Antibody against a basic helical surface: worked design problems

The surface to be covered is formed by helices and a connecting loop. It is crowded with positive charge from arginines and a lysine, with small nonpolar patches between them. It belongs to a transcription factor from Betaproteobacteria, shown here perhaps as a single domain. The binder is an antibody Fv with a heavy chain (HC) and a light chain (LC), each numbered sequentially from its first residue. The structures and binding outcomes below are all computed; none has been measured.

Target sequence: MTSPLPFEAEAAAQAWGRRVAIARKTRRWTLRDLAAKAGIGPNTAVQVERGDPQVGLGNWLRVFWALDLLDEFSRASRLSGDSVDAELLAERLPQRVRR
Starting design, HC then LC: VH: QVQLVQSGAEVQKPGASVKVSCKASGYDFTESDINWVRQATGQGLEWMGWMFQYNGKTGYAQKFQGRVTLTRNTSISTAYMELTSLRSEDTAVYYCATYDDESLEGIDPFVYWGQGTLVTVSS VL: DIQLTQSPSSLSASVGDSVTITCRASQGIGYYLAWYQQRPGKVPEVLIYAISSLLSGVPSRFSGSGSGTDFTLTISSLQPEDVATYYCQKSNRDTGTFGQGTRLEIK

Backbone model:
């Protein structure tokens, strides 16, 4: 490993992994169920829920799509043209877990 | 290491209620399910229900619907099972159990069990 | 609720024997089948999950097979420490139903 992620980036990935796990468990899905619904391997589903930043963006998006979380991610990409963009991102994406 | 520690043995009269506690440690309680299983002496395992500790959702086995209530106190990582309108047939050891959520096969067997709580219902 | 019926209810066998326990579900349960061992006076312990996957540390003389509604636990070369009651379970996040159990004794 040549260069670790910044702490805040690692924390953000872990927070999204937790949100994925909670959404899955609320639906009463096993990890194998999530993997099948998202069209990914079971190992990849485990890595997503652990917040593994090595999992490619495409696989993260498949998981968000399967869990109906994609709208939150898509909303972060829409800019309203003022400082509201920063506040919208803070409301709709996982907060930094660093304290 | 994951640990589930249950409250002590109880003696109750028919018609009463009992509430058994299950204190979890060694993992994030709020991200887990806790399942409840009972076993009368010399008899089989009988699944009672689950609660997802994050949001308090529950599911109950049909046999226990209406008599069992699962609750929790997340601030002390403790799950509770209350069984009402007790009968002599409710004499059993009551277990809490939880999954290993990192299973690669996507099956969540009950890997971690509490030590059991004997509830005796007698006049 | 799914019902699981085990066969036989009890059996007696000698050390070194191969024994088979069956579990029949009232409807198809996919891969959501686990097997548990409960030794006298102990809490239950997982042996097998997802029909045929052995939990780490479980001796290879235990094996699971089956599909649909019919599942089998096999213990080859029975050992004295295998005296226990064995349970199948439909194990997903929605339900945790157990079979009635099969008591295994050494004669």
């Amino acid at each position: 490993m040549t260069s670790p992620l910044p702490f805040e980036a690692e924390a953000a990935a872990q927070a999204w992994g937790r949100r994925v796990a909670i959404a899955r468990k609320t639906r009463r899905w096993t990890l194998r169920d999530l993997a099948a619904k998202a069209g990914i391997g079971p190992n990849t589903a485990v890595q997503v829920e652990r917040g593994d930043p090595q999992v490619g963006l495409g696989n993260w998006l498949r998981v968000f799509w399967a869990l109906d979380l994609l709208d939150e991610f898509s909303r972060a990409s829409r800019l309203s043209g003022d400082s509201v963009d920063a506040e919208l991102l803070a409301e709709r994406l996982p907060q930094r877990v660093r304290r | 290491q994951v640990q589930l520690v249950q409250s002590g043995a109880e003696v109750q009269k028919p018609g009463a209620s009992v509430k058994v506690s299950c204190k979890a440690s060694g993992y994030d309680f709020t991200e887990s399910d806790i399942n409840w299983v009972r076993q009368a002496t010399g008899q089989g395992l009988e699944w009672m229900g689950w609660m997802f500790q994050y949001n308090g959702k529950t599911g109950y086995a049909q046999k226990f619907q209406g008599r069992v209530t699962l609750t929790r106190n997340t601030s002390i990582s403790t799950a509770y099972m209350e069984l009402t309108s007790l009968r002599s047939e409710d004499t059993a050891v009551y277990y809490c159990a939880t999954y290993d959520d990192e299973s690669l096969e996507g099956i969540d067997p009950f890997v971690y069990w509490g030590q059991g709580t004997l509830v005796t219902v007698s006049s | 609720d799914i019902q699981l019926t085990q066969s036989p209810s009890s059996l007696s066998a000698s050390v070194g024997d191969s024994v088979t326990i069956t579990c029949r579900a009232s409807q198809g349960i996919g891969y959501y089948l686990a097997w548990y061992q409960q030794r006298p006076g102990k809490v239950p312990e997982v042996l097998i999950y997802a029909i045929s996957s052995l939990l780490s540390g479980v001796p290879s003389r235990f094996s699971g097979s089956g599909s649909g509604t019919d599942f089998t636990l096999t213990i080859s070369s029975l050992q004295p420490e295998d005296v226990a009651t064995y349970y199948c379970q439909k194990s997903n996040r929605d339900t945790g139903t157990f079979g009635q159990g099969t008591r295994l004794e050494i004669k």

In the starting model, HC Glu31 and Asp28 pair with target Arg18, HC Asp33 with target Arg28, and HC Asp101 with target Lys25. HC Phe52 packs against target Ile22, Lys25 and Thr26. LC Tyr31 and Tyr32 hydrogen-bond to target Thr30 and Asp33. This design is the first baseline; any design predicted to be better replaces it.

1. If HC D101L + HC G106H + LC Y32H were made, would you call the result a stronger or weaker binder? Prediction: Much weaker, so the baseline stays. In CDR-H3, Asp101 has a salt bridge with target Lys25, and Gly106 makes a backbone hydrogen bond to target Thr30. In CDR-L1, Tyr32 hydrogen-bonds to target Asp33. The edited complex has no reliable modelled placement, so no new contacts can be read. Leucine cannot replace aspartate's charge, which probably hurts, but the three edits are not separated.

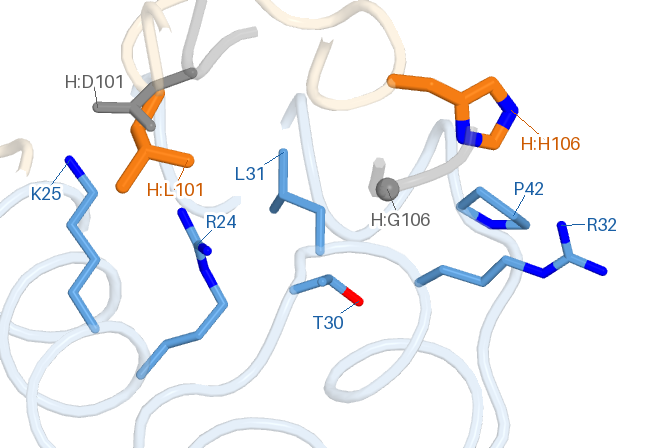
HC D101L and HC G106H laid onto the earlier pose, with the old side chains gray, the new ones orange, and target residues including Lys25, Thr30 and Arg32 blue. Each close-up shows one of several predicted models, with close polar atoms joined by dashes; the description keeps to bonds found in a majority of the models.

2. My supervisor asked me to check this, so I would be grateful for your help: is the HC W50F + HC G106N + LC R93Y version a better binder than the baseline? Prediction: No, it's a much poorer binder, and the baseline is kept. HC Trp50, in CDR-H2, packs on target Arg28, while HC Gly106 offers its backbone hydrogen bond to target Thr30. LC Arg93, in CDR-L3, sits near like charges at target Arg24, Lys25 and Arg28, yet packs on Lys25, Arg28 and Trp29 and makes a backbone hydrogen bond to Arg28. The variant's pose is too uncertain to show what replaces these contacts. Tyrosine would remove the like charge, but that possible benefit evidently does not rescue the combination.

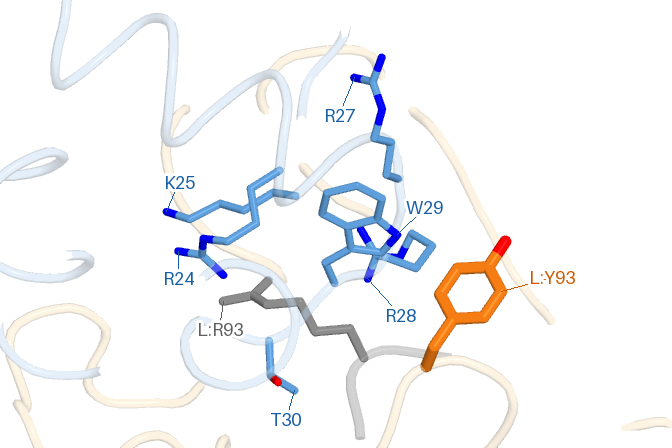
LC R93Y laid onto the earlier pose, with target Arg24, Lys25, Arg28, Trp29 and Thr30 among the residues drawn.

3. Categorise HC F52Y + HC D101W + HC L104D: affinity-enhancing, affinity-reducing, or affinity-neutral. Prediction: Strongly affinity-reducing; the baseline is unchanged. HC Phe52, in CDR-H2, packs on target Ile22, Lys25 and Thr26. In CDR-H3, Asp101 pairs with target Lys25, and Leu104 lightly meets target Pro42, Asn43 and Val46. No trustworthy arrangement emerges for the new residues. One likely cost is that tryptophan at 101 lacks the negative charge that pairs with Lys25, though the edits came together.

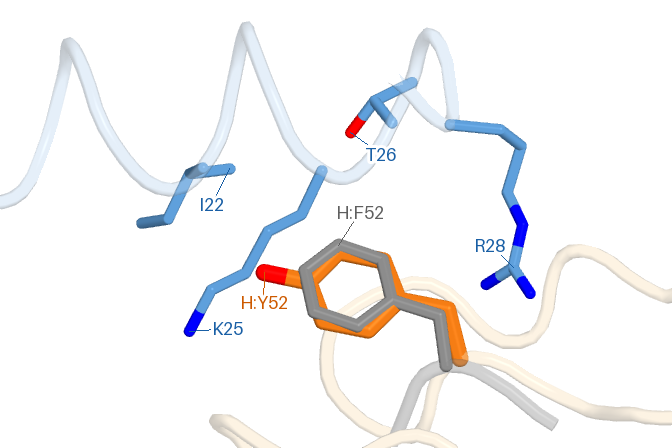
HC F52Y beside target Ile22, Lys25, Thr26 and Arg28.

4. True or false: the HC F52S + LC Y31W + LC D94Y variant binds the target less tightly than the baseline does. Prediction: True, it binds much less tightly, and it is set aside. HC Phe52 supplies packing on target Ile22, Lys25 and Thr26. LC Tyr31, in CDR-L1, hydrogen-bonds to target Thr30 and packs on target Arg32; LC Asp94, in CDR-L3, only grazes target Arg28. The model cannot place the variant with confidence. Serine is small and polar, so it probably gives up much of phenylalanine's nonpolar surface, but the loss cannot be pinned on it alone.

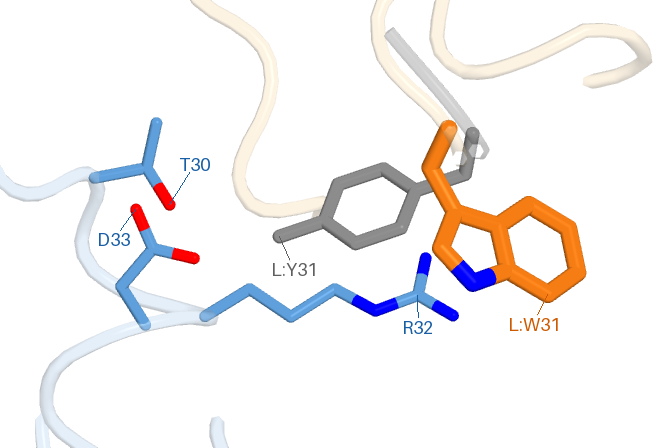
LC Y31W laid onto the earlier pose, with target Thr30, Arg32 and Asp33.

5. How does the HC K57N + HC E102D + LC G30S variant stack up against the baseline on binding? Prediction: Ahead of it, so all three edits are carried forward. HC Lys57, in CDR-H2, loses its side-chain hydrogen bond to the backbone of target Thr26, and Asn57 makes only a light touch there. HC residue 102, in CDR-H3, goes from slight contact as glutamate to a salt bridge with target Arg50 as aspartate. LC residue 30, in CDR-L1, has no lasting target contact before or after. The new charge pair may outweigh the lost hydrogen bond, though no single edit is isolated.

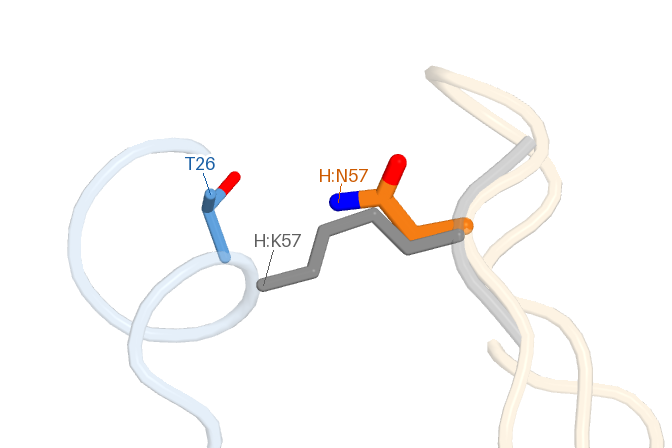
HC K57N beside target Thr26.

6. Thinking about HC Y99F + HC D102L + LC Y32T for the binder. Worth it? Prediction: Probably not; binding is predicted to fall, and the baseline remains. HC Tyr99, in CDR-H3, loses a faint contact with target Arg28 on becoming phenylalanine. HC Leu102 has no steady contact where Asp102 paired with target Arg50. LC Thr32 loses both the hydrogen bond to target Asp33 and the packing on it. LC Asp94 gains a salt bridge with and packing on target Arg28, while LC Arg93 stops packing on target Trp29. Uncharged leucine cannot pair with Arg50, a plausible part of the loss.

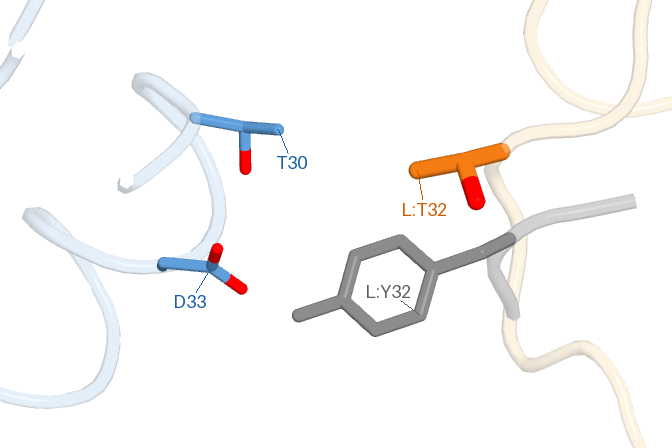
LC Y32T beside target Thr30 and Asp33.

7. If HC T30D + HC G106A were made, would you call the result a stronger or weaker binder? Prediction: Stronger, and both edits join the baseline. HC residue 30, in CDR-H1, has no steady target contact as either threonine or aspartate. In CDR-H3, Ala106 packs on target Leu31 and Arg32, and its backbone hydrogen bond moves from target Thr30 to Arg32. Nearby, HC Glu31 now packs on target Ile22, Leu104 on Arg50 and Asp108 on Thr30, while HC Asn55 loses its hydrogen bond to Thr26. Alanine's small nonpolar side chain may help by giving Leu31 something to pack against, but T30D was made alongside it.

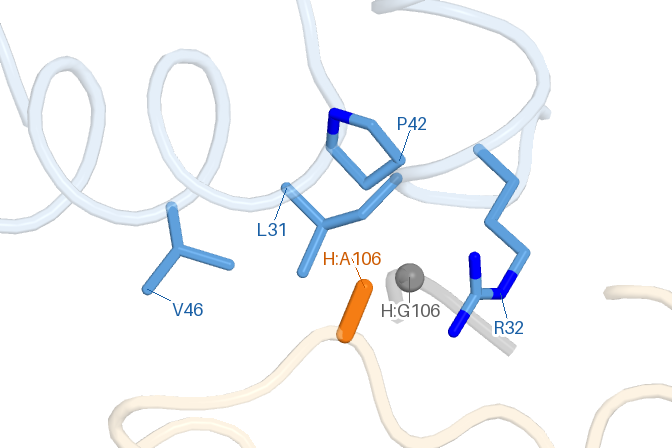
HC G106A, with the old binder laid onto the new pose, beside target Leu31, Arg32, Pro42 and Val46.

8. My supervisor asked me to check this, so I would be grateful for your help: is the LC Y32W + LC Y49N + LC R93Y version a better binder than the baseline? Prediction: No, it's a much poorer binder, and the baseline holds. LC Trp32 loses Tyr32's hydrogen bond to target Asp33 and its packing there, keeping a slight touch on Thr30. LC Asn49, in the framework, drops Tyr49's light contact with target Arg32. LC Tyr93 keeps the backbone hydrogen bond to target Arg28 and gains one to Arg24, but no longer packs on Lys25. The whole pose shifts: HC Asp28 pairs with target Arg18 and HC Asp101 with Arg24, but Asp101 also nears the like charge of target Glu49. HC Glu31, Leu104 and Ala106 each lose a contact. This broad rearrangement prevents a clean assignment of cause.

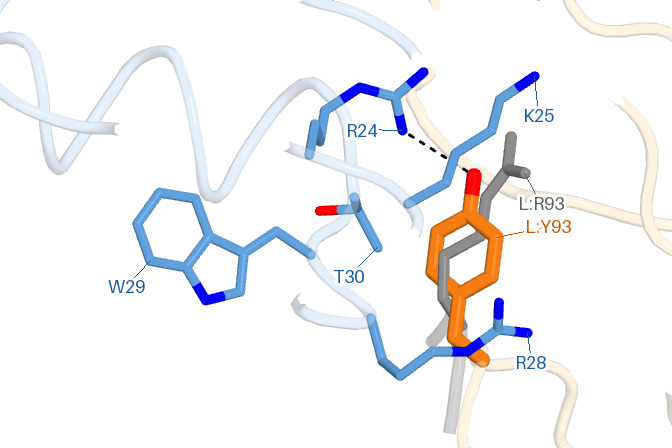
LC R93Y beside target Arg24, Lys25, Arg28, Trp29 and Thr30.

9. Categorise HC A106P + LC A50L + LC S53R: affinity-enhancing, affinity-reducing, or affinity-neutral. Prediction: Strongly affinity-reducing; nothing is carried forward. HC Pro106 keeps the backbone hydrogen bond to target Arg32 and packing on Leu31, but exchanges packing on Arg32 for Val46. In CDR-L2, Leu50 packs on target Arg32 just as Ala50 did, whereas Arg53 brings a like charge near that arginine. LC Tyr31 loses its hydrogen bonds to target Thr30 and Asp33, only partly offset by new ones from LC Tyr32 to Thr30 and HC Asn55 to Thr26. Repulsion between Arg53 and Arg32 probably contributes.

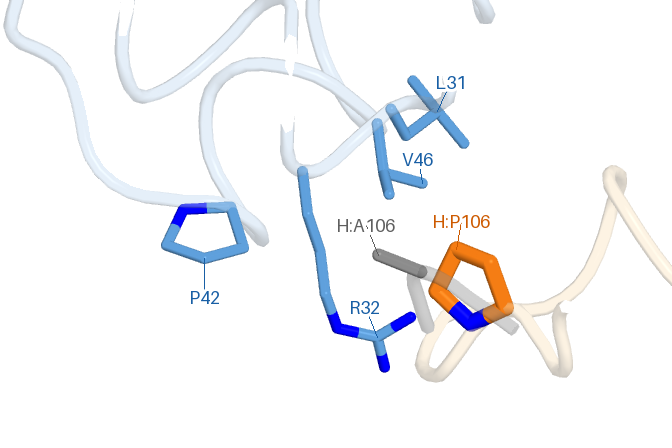
HC A106P beside target Leu31, Arg32, Pro42 and Val46.

10. True or false: the HC F52L + HC L104E + HC A106G variant binds the target less tightly than the baseline does. Prediction: True, it binds less tightly, and the baseline stands. HC Leu52 still packs on target Lys25 and Thr26, as Phe52 does. HC Glu104 replaces Leu104's packing on target Arg50 with slight touches, and forms no salt bridge. HC Gly106 loses the packing on Leu31 and Arg32 and the backbone hydrogen bond to Arg32. A new salt bridge from HC Asp101 to target Arg24 does not compensate, while LC Ala50 and Arg93 also lose packing. Glycine's lack of a side chain may explain some of the lost contact.

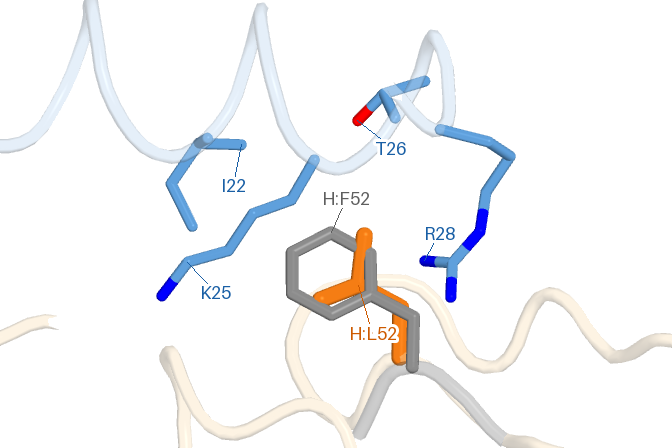
HC F52L beside target Ile22, Lys25, Thr26 and Arg28.

11. How does the HC F52W + LC Y31L variant stack up against the baseline on binding? Prediction: Far behind it, so neither edit is kept. HC Trp52 looks good locally, keeping Phe52's packing on target Lys25 and Thr26 while adding packing on Ile22 and a hydrogen bond to Thr26. LC Leu31, however, has no steady contact where Tyr31 hydrogen-bonds to target Thr30 and Asp33 and packs on Arg32. HC Glu31 also leaves Ile22, and LC Arg93 stops packing on Lys25. Leucine's side chain cannot hydrogen-bond, which probably accounts for part of the drop.

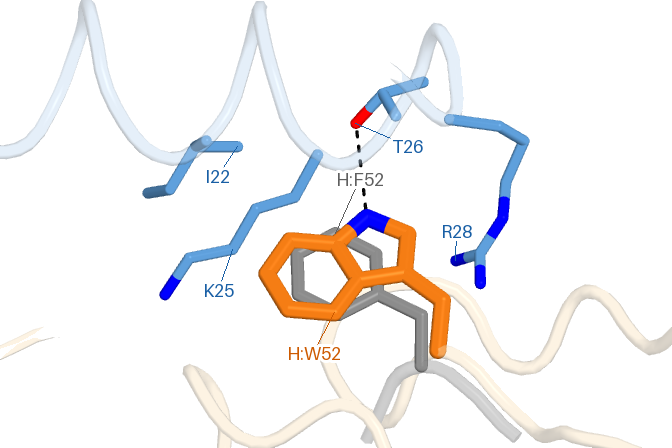
HC F52W beside target Ile22, Lys25, Thr26 and Arg28.

12. Thinking about HC W50M + HC S103Y + LC S53D for the binder. Worth it? Prediction: Probably not; binding is predicted to fall sharply, and the baseline is retained. HC Trp50 packs on target Arg28. HC Ser103, in CDR-H3, lightly touches target Val46 and Arg50, and LC Ser53 does the same to Arg32. The variant yields no dependable pose. Methionine lacks tryptophan's aromatic surface, a possible cost, but the contacts cannot settle which edit matters.

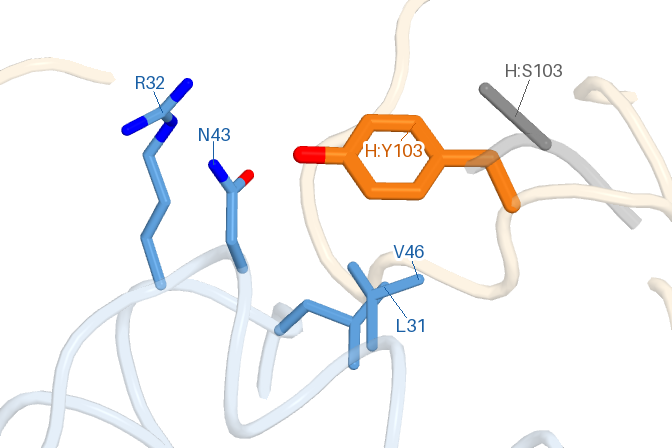
HC S103Y laid onto the earlier pose, with target Leu31, Arg32, Asn43 and Val46.

13. If HC D101F + LC Y32F + LC R93E were made, would you call the result a stronger or weaker binder? Prediction: Much weaker; the baseline is untouched. HC Asp101 pairs with target Lys25, LC Tyr32 packs on Thr30 and Asp33 and hydrogen-bonds to Asp33, and LC Arg93 packs across Lys25, Arg28, Trp29 and Thr30. Glutamate at 93 might seem suited to so basic a surface, yet the modelled complex finds no settled arrangement. Phenylalanine at 32 lacks the hydroxyl needed for the side-chain hydrogen bond, one probable loss among three edits.

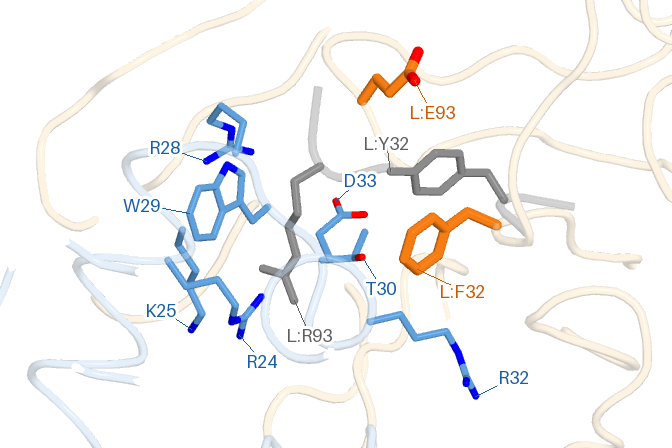
LC R93E and LC Y32F laid onto the earlier pose, with target Arg24, Lys25, Arg28 and Asp33 among the residues drawn.

14. My supervisor asked me to check this, so I would be grateful for your help: is the HC F52Y + LC Y31Q version a better binder than the baseline? Prediction: No, it's a poorer binder, and the baseline carries on. HC Tyr52 keeps the packing on target Lys25 and Thr26. LC Gln31 still packs on target Arg32 but loses every hydrogen bond Tyr31 makes to Thr30 and Asp33. HC Ala106 also loses its packing on, and backbone hydrogen bond to, Arg32. Glutamine is polar, so polarity alone seems insufficient at LC 31.

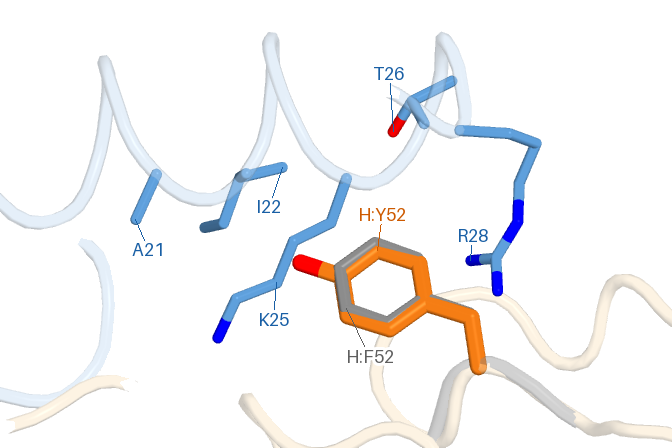
HC F52Y, with the old binder laid onto the new pose, beside target Ile22, Lys25, Thr26 and Arg28.

15. Categorise HC Y54G + HC A106R + LC Y31L: affinity-enhancing, affinity-reducing, or affinity-neutral. Prediction: Strongly affinity-reducing, leaving the baseline in place. HC Tyr54, in CDR-H2, packs on target Ile22; HC Ala106 packs on Leu31 and Arg32; LC Tyr31 hydrogen-bonds to Thr30 and Asp33. The new complex cannot be placed reliably. Arginine at 106 would bring positive charge to a site beside target Arg32, a likely problem, though the other two edits also remove useful groups.

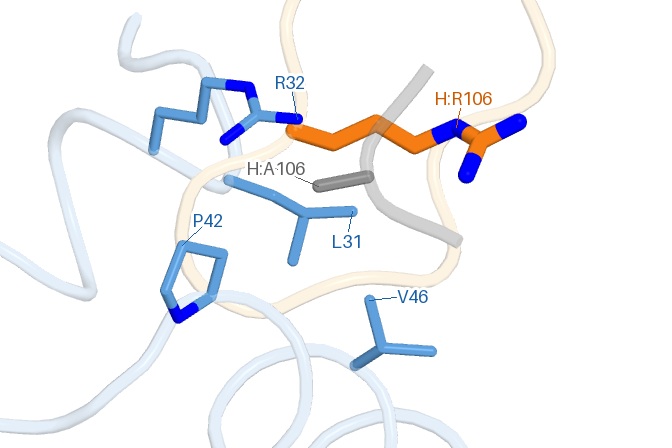
HC A106R laid onto the earlier pose, with target Leu31, Arg32, Pro42 and Val46.

16. True or false: the HC E31D + HC Q53S + LC S91D variant binds the target less tightly than the baseline does. Prediction: False; it binds more tightly, and the three edits become part of the baseline. In CDR-H1, Asp31 keeps Glu31's packing on target Ile22 and backbone hydrogen bond to Lys25, and adds packing on and a salt bridge with Arg18. HC residue 53, in CDR-H2, has no steady contact before or after. LC Asp91, in CDR-L3, only brushes target Thr30, and LC Arg93 loses its packing on Lys25. The Arg18 charge pair is the clearest candidate for the gain, but it was not tested alone.

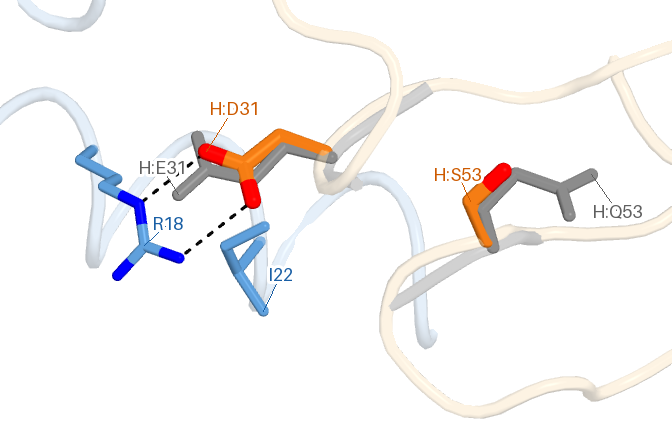
HC E31D and HC Q53S beside target Arg18 and Ile22.

The overall best is the design from problem 16, predicted to bind far better than the start. It combines HC T30D, E31D, Q53S, K57N, E102D and G106A with LC G30S and S91D.

Final design, HC then LC: VH: QVQLVQSGAEVQKPGASVKVSCKASGYDFDDSDINWVRQATGQGLEWMGWMFSYNGNTGYAQKFQGRVTLTRNTSISTAYMELTSLRSEDTAVYYCATYDDDSLEAIDPFVYWGQGTLVTVSS VL: DIQLTQSPSSLSASVGDSVTITCRASQGISYYLAWYQQRPGKVPEVLIYAISSLLSGVPSRFSGSGSGTDFTLTISSLQPEDVATYYCQKDNRDTGTFGQGTRLEIK

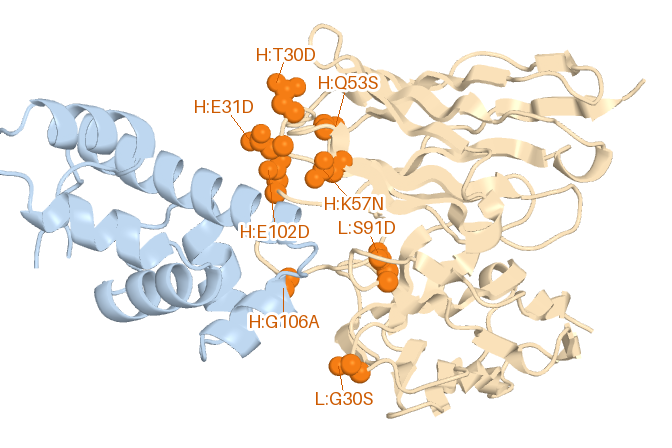
The whole final complex, with the target pale blue, the binder pale orange, and side chains that differ from the start shown as orange spheres.

What this target wants from a binder, as far as the predictions favor anything, is acidic side chains placed against its basic ones. HC Asp31 faces target Arg18, HC Asp33 faces Arg28, and HC Asp101 faces Lys25. Leucine, tryptophan and phenylalanine at HC 101 all appear in much weaker designs. Aspartate at HC 102 is also favored near target Arg50, although the final model shows a backbone hydrogen bond there rather than the earlier salt bridge.

Position also matters. LC Arg93 lies among like charges, yet both tyrosine and glutamate there accompany large losses, so its packing and backbone contact seem worth keeping.

Aromatic residues suit HC 50, 52 and 54 and LC 31 and 32. At HC 52, every replacement tried came in a losing design, even when local packing survived. At LC 31 and 32, tyrosine's combination of ring and hydroxyl is favored over all the alternatives tried. HC 106 favors alanine: glycine gives less contact, and proline and arginine fare poorly in combination. HC 104 favors leucine over acidic residues.

The main things to avoid are added positive charge near target Arg32 and the loss of the tyrosine contacts with target Thr30 and Asp33. Because every design changed several residues at once, these are preferences to test one at a time, not settled rules.